Nanobody substitutions against heme oxygenase

The target is heme oxygenase (staphylobilin-producing) from Pseudomonadota: MYLTMNRFRVTRGQEQAFEDMWAARDSHLKEVEGFVAFHLVKGAVEDDHTLYASHTTWRDKASFEAWTKSEAFRKAHSGVRPNVDLYQGPPVLEVFESVLDLT

The starting nanobody, numbered sequentially rather than by an antibody scheme, is: DVQLVESGGGLVQAGGSLRLSCAASGFTELVTTWYWGRQAPGKGREWVSDIDAIDGGIYYASSVKGRFTISRDNAKNTLYLQMNNLKPEDTALYYCVKRFLGENRRNEEVWGQGTQVTVSS

Structure prediction before any mutation:
């Protein structure tokens, strides 16, 4: 499997706004070929930020790459976004290829 | 083989506006973030604004919030920064960066040369 983790440092006090923004999205991910699972996860709460991640599981790297070139991806990234200071900086993407799967 | 070319910088009076463009050339790899940064004389680099290519989120630094607007035109493969109500402290070299995944699952970056913005009082 191929796992993507896009990590966000969410400004303290903006956690609900961030979660609400995500909850309002229609990503159409469940319709994408090779999509396995998605989790928006909340991590450590620090003095200046709360860590969140969008954790997506794909069947393989090729499925993820095909999604980045798809119409569904284009639609999700072409809309106007709220001009809201939710973050302490740009998100950081990390990717992983599984070497052991226990399901 | 991705190149980034910034344009639209210059000298402007305080309170004025500029629109920066960042044209990407070459085909798109797995781009994760496309963003504007700036570097003022004698200071470190500052993140100004970004568009996250994976989750579509937009970020603004608090110093520019409400004055600057990031946008992109996918048909032209171009990133924009509309800068309004400019202040002398906005004087900097402005550059765009595409962050993408390299062969070894490393984040790699391509940087533009930058375009100078000078705001006179």
């Amino acid at each position: 499997m191929y796992l993507t983790m896009n990590r966000f440092r969410v400004t303290r006090g903006q956690e609900q706004a961030f979660e609400d923004m995500w909850a309002a999205r229609d990503s159409h991910l469940k319709e994408v070929e090779g999509f396995v699972a998605f989790h928006l996860v909340k991590g450590a709460v620090e003095d200046d930020h709360t860590l969140y991640a969008s954790h997506t599981t794909w069947r393989d790297k090729a499925s993820f790459e095909a999604w980045t070139k798809s119409e569904a991806f284009r639609k999700a990234h072409s809309g106007v976004r709220p001009n809201v200071d939710l973050y302490q900086g740009p998100p950081v993407l990390e990717v992983f290829e599984s070497v052991l799967d226990l399901t | 083989d991705v190149q980034l070319v910034e344009s639209g910088g210059g000298l402007v009076q305080a309170g004025g506006s500029l629109r920066l463009s960042c044209a990407a050339s070459g085909f798109t790899e797995l781009v994760t973030t496309w963003y504007w940064g700036r570097q003022a004389p004698g200071k470190g680099r500052e993140w100004v604004s970004d568009i996250d290519a994976i989750d579509g989120g937009i970020y603004y630094a608090s110093s520019v919030k409400g004055r600057f607007t990031i946008s992109r035109d996918n048909a032209k493969n171009t990133l924009y920064l509309q800068m309004n109500n400019l202040k002398p402290e906005d004087t900097a070299l402005y550059y765009c960066v595409k962050r993408f995944l390299g062969e070894n699952r490393r984040n790699e970056e391509v940087w533009g040369q930058g375009t100078q913005v000078t705001v006179s009082s």

The structures and binding effects described here, however plausible, are computed predictions rather than measurements.

1. What is the verdict on L30F in CDR1, A53L in CDR2, and R105G and N107T in CDR3: tighter, looser or the same binding? Looser than the starting design, our first reference, by prediction. In the reference, L30 rests against target F64 and T68, and R105 forms a salt bridge with target E97. Glycine cannot keep that bridge, but the mutant has no reliable pose, so the cause stays open.

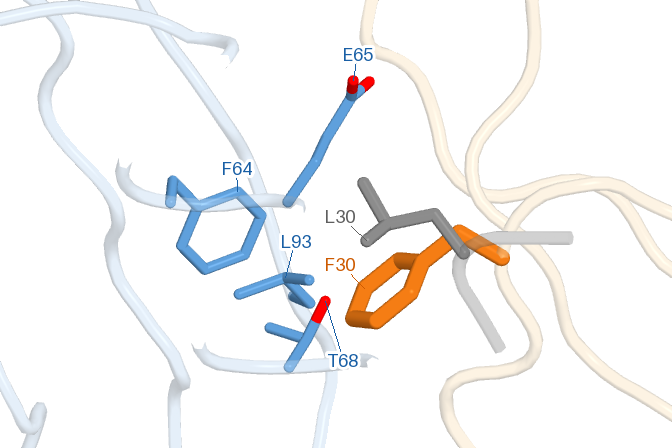
L30F beside target F64, T68 and L93, with the old side chain gray, the new one orange and target residues blue. Dashes in these pictures mark polar contacts in a single prediction; a bond that most other predictions lack is treated as absent in the text.

2. If the reference acquires A53L alone, which way does predicted binding move? Probably nowhere. Alanine and leucine both only graze target F73 and H77, so the extra bulk seems to add little. The reference stays.

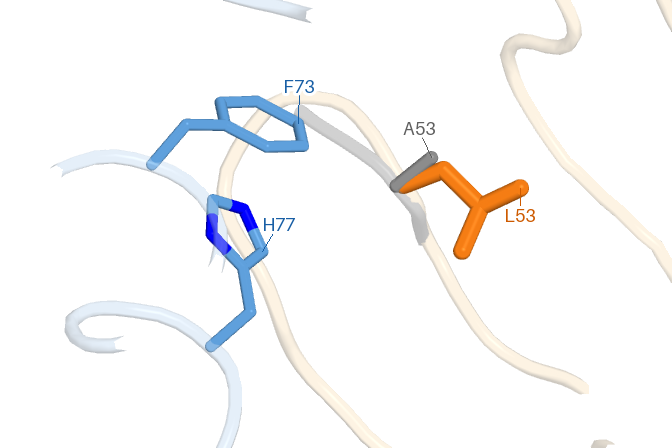
A53L near target F73 and H77.

3. Would I regret ordering D52V and G57F in CDR2 with L101M and R105Y in CDR3? Probably; predicted binding gets worse. Valine cannot make the hydrogen bond from binder D52 to target N6, nor tyrosine the salt bridge to target E97. Either loss might matter, but the mutant cannot be placed with confidence.

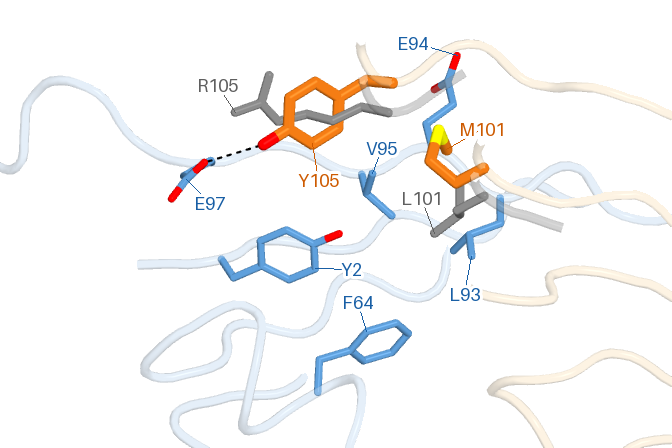
L101M and R105Y with target L93, V95 and E97.

4. Are A53L, I54F and D55E in CDR2, plus N107T, likely to make the binder stickier? Yes, it is predicted to be stickier, and this mutant becomes the reference. F54 keeps isoleucine's contacts with target F64, L93 and H77 and adds N6, W67 and F73, a largely aromatic pocket that should suit a ring. The longer E55 still lies against target F8 and W22 and now hydrogen-bonds to target N6 and S54. L53 and T107 behave much like their predecessors, so positions 54 and 55 are the likeliest contributors, though neither is isolated.

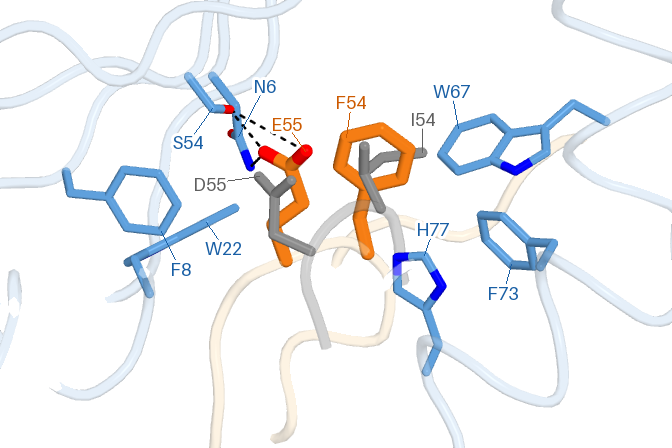
D55E and I54F among target N6, F8, W22, S54, W67 and F73.

5. Could F54R and G57E in CDR2, with R99G and L101I in CDR3, cost the binder some grip? Yes, the predicted grip loosens greatly. Arginine replaces the ring that sits among target F64, W67 and F73, and burying a charge there would probably be costly. No dependable pose emerges to confirm this.

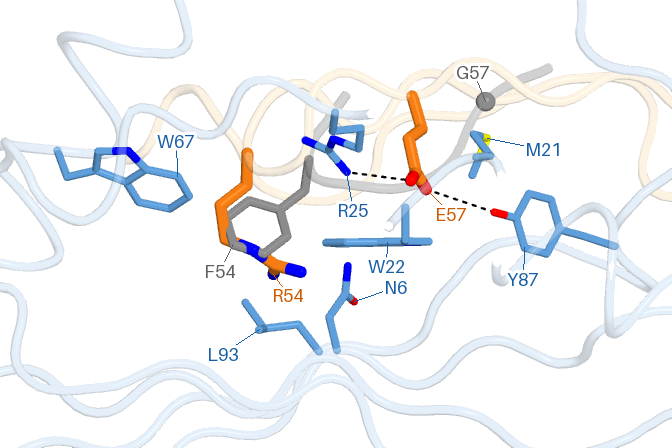
F54R and G57E with target W22, R25, W67 and Y87.

6. With F54I and the CDR3 substitutions F100V, E103D and R105G, is the binder stronger or weaker than the reference? Weaker, as modelled. I54 gives up packing against target N6, F64, W67 and F73, and G105 loses the bridge to target E97. Binder positions 100 and 103 hardly meet the target, which points toward the other two.

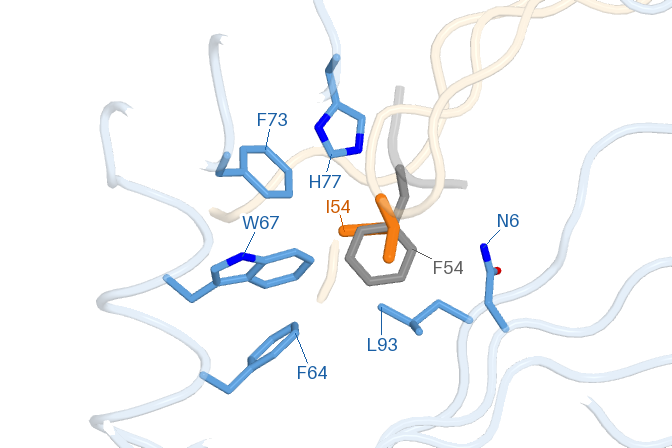
F54I with target F64, W67, F73 and L93.

7. Tighter, looser or the same: where do L30Y, F54L, E55S and L101Y, spread over all three CDRs, leave binding? Much looser, the prediction says. Leucine lacks the ring of F54, and serine is probably too short to reach target N6 and S54 as E55 does. Without a trustworthy pose, the blame cannot be divided.

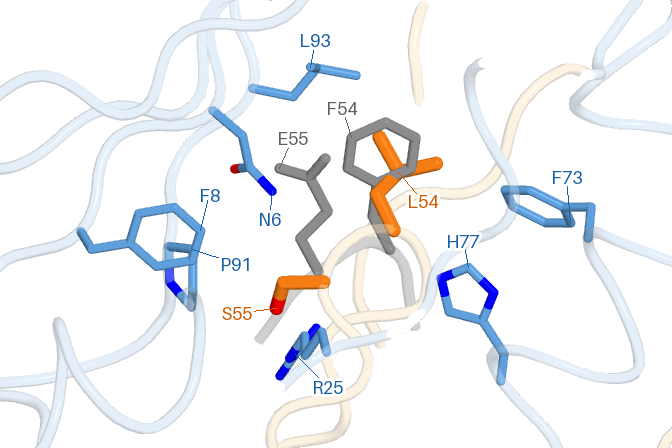
F54L and E55S near target N6, F8 and F73.

8. Suppose the reference acquires L101I and R105L in CDR3: which way does predicted binding go? Downward, most likely. I101 still touches target V95, while L105 lies against target Y2, V95 and F96 but has no charge to pair with E97. The added hydrophobic contact apparently fails to repay the lost salt bridge, although binder E55 also slips off target F8.

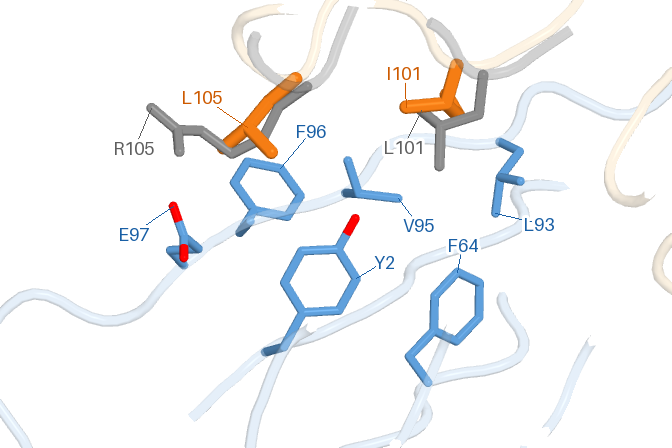
R105L and L101I with target Y2, V95, F96 and E97.

9. Is F54I with R105Y an order I would regret? Probably, since computed binding weakens. Y105 packs against target Y2, V95 and E97 and trades the salt bridge for a hydrogen bond. I54 retains only target L93 and H77, and binder E55 loses its hydrogen bond to target N6, suggesting that the ring also helps position its neighbor.

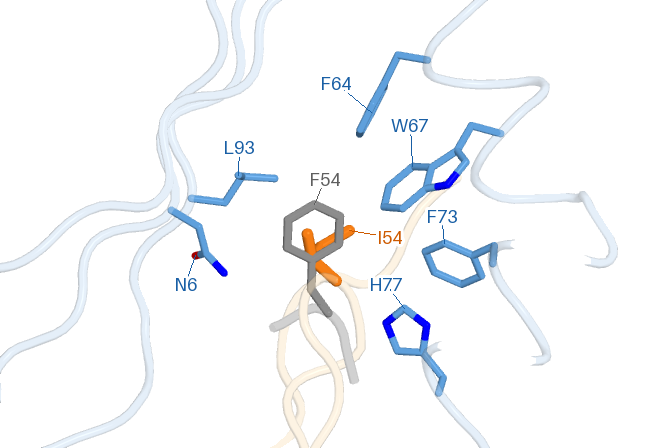
F54I with target N6, W67, F73, H77 and L93.

10. Should T33V in CDR1, together with F54I, E103D and R105G, make the binder stickier? No, it is expected to be less sticky. Binder position 33 moves its contact from target P90 to P91, and D103 stays clear of the target. The aromatic packing at binder position 54 and the bridge to target E97 both disappear, which could mask any effect of the valine.

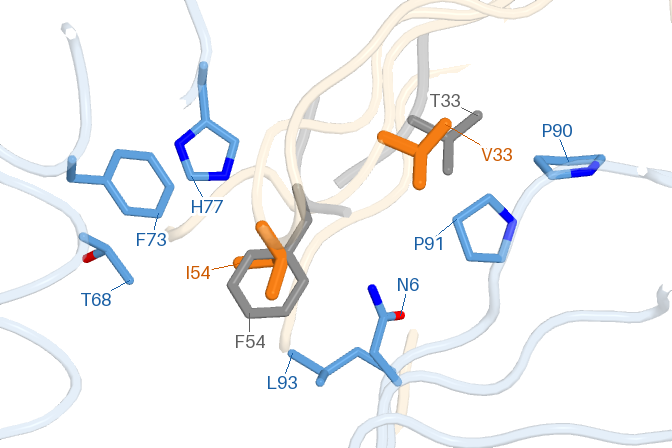
F54I and T33V with target F73, P90, P91 and L93.

11. Could G57A alone, in CDR2, cost any grip? Yes, the modelled grip loosens. Glycine skims target Y87, and alanine skims Y87 and R81, so the contacts do not explain the loss. The loop may need a backbone shape that glycine adopts more easily.

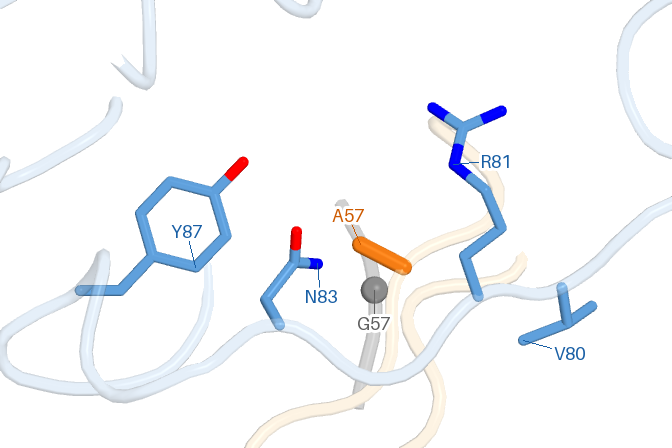
G57A near target R81 and Y87.

12. Which better describes the CDR2 mutant D50G, F54P, G56D and G57R: stronger or weaker than the reference? Weaker in the prediction, with a shifted pose. P54 leaves the aromatic pocket for target E71, G50 loses target P90, and D56 meets target K75. R57 reaches target W22 but sits close to target R25, where the like charges probably repel.

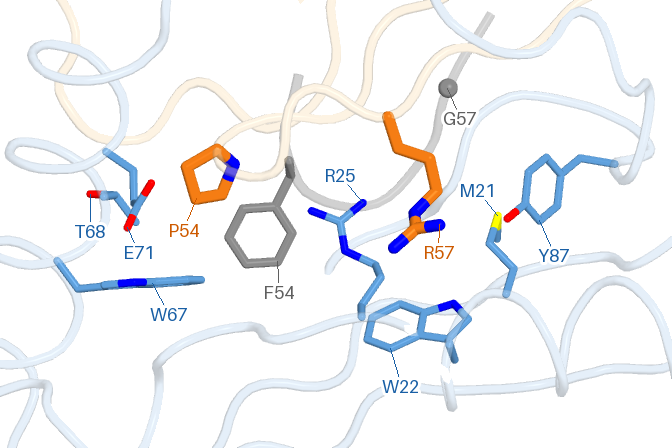
F54P and G57R with target W22, R25, W67 and E71.

13. What is the verdict on D50M, F54H, E55S and L101I? Predicted binding is looser. M50 adds target P91 and I101 keeps target V95, but H54 holds only target F64 and L93, and S55 only target F8. A smaller, more polar ring and a shorter neighbor seem to fill this site poorly.

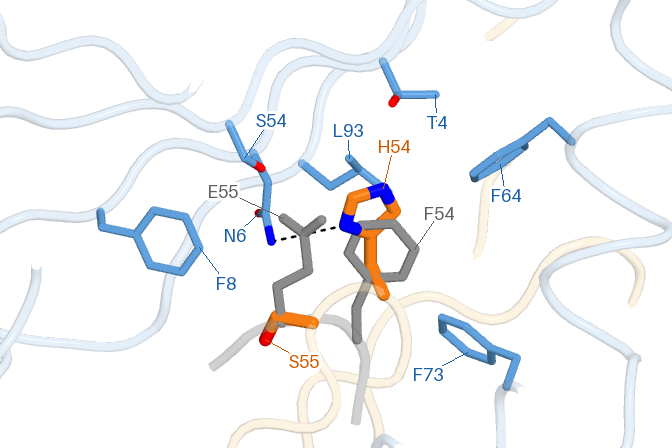
F54H and E55S with target N6, F8, F64 and L93.

14. If the reference takes on T33V in CDR1 and F100I in CDR3, where does predicted binding head? Upward by a large margin, and this mutant becomes the reference. V33 packs against both target P90 and P91, where threonine meets only P90, and binder D50 gains a hydrogen bond to target Y87. Swapping a hydroxyl for a methyl plausibly suits the nonpolar proline rings. Binder position 100 makes no lasting contact either way, but an indirect contribution remains possible.

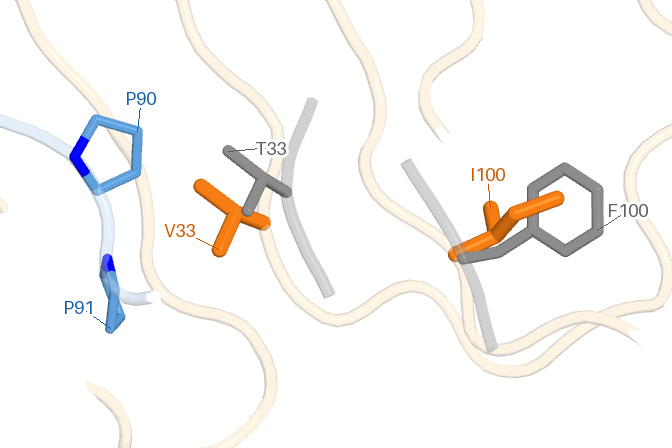
T33V and F100I with target P90 and P91.

15. Would I regret ordering E109D, in CDR3? No, it improves predicted binding and is carried into the reference. Neither side chain touches the target steadily, so the effect looks indirect. The shorter one may reseat CDR3 along the target's strand: binder L101 regains target L93, binder R106 meets target E94, and binder R105 adds a backbone hydrogen bond with target V95, though some other contacts lapse.

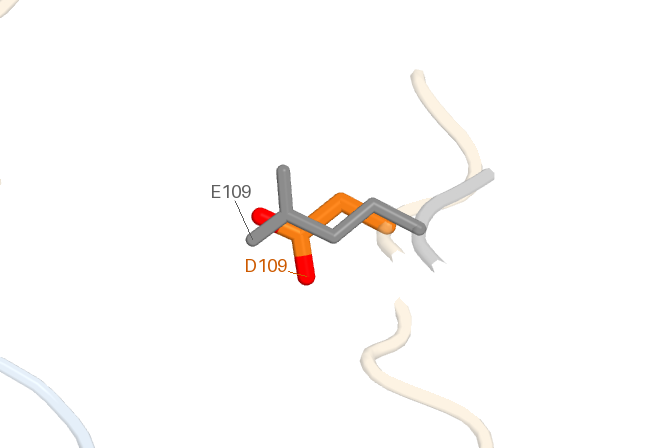
E109D, with no target residue close enough to be drawn.

16. Is F54I, paired with E108L in CDR3, likely to make the binder stickier? No, it is predicted to be far less sticky. Binder position 108 has no steady contact before or after. I54 again loses the target's aromatic residues, and binder E55 loses its hydrogen bond to target N6 and a salt bridge to target R25. F54I is the likelier cause, though it is not tested alone.

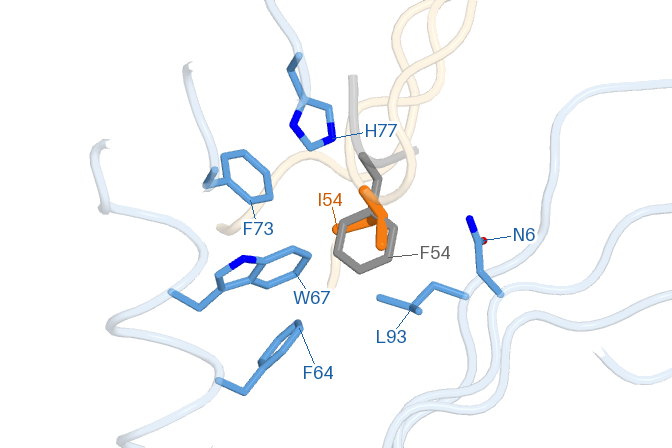
F54I with target N6, F64, W67 and F73.

The best design is mutant 15, which carries T33V, A53L, I54F, D55E, F100I, N107T and E109D. It is predicted to bind far better than the start, with a confidently modelled interface.

Its sequence is: DVQLVESGGGLVQAGGSLRLSCAASGFTELVTVWYWGRQAPGKGREWVSDIDLFEGGIYYASSVKGRFTISRDNAKNTLYLQMNNLKPEDTALYYCVKRILGENRRTEDVWGQGTQVTVSS

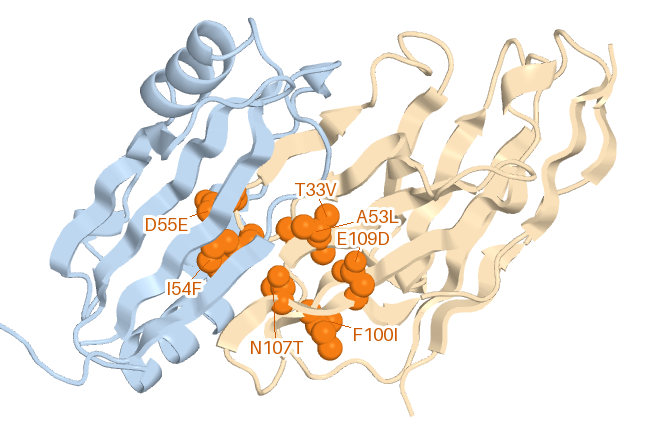
The whole final complex, with the target pale blue, the binder pale orange and the side chains that differ from the start as orange spheres.

What does this target want from a binder? In CDR2, the predictions favor phenylalanine at 54, filling the pocket of target F64, W67, F73 and L93. Beside it they favor glutamate at 55, long enough to reach target N6 and S54 and charged to pair with target R25. In CDR1, they favor a small nonpolar side chain at 33 against target P90 and P91. In CDR3, they favor arginine at 105 opposite target E97, with L101 and the backbone of T107 holding the same strand. Binder residues 58 to 60 add backbone hydrogen bonds to target N83 and D85.

The predictions argue against replacing binder G57, where even alanine does harm. Every mutant that gives up F54, E55 or R105 also fares worse, although each carries other substitutions too. Positions away from the interface still deserve attention, as the predicted gain from E109D shows.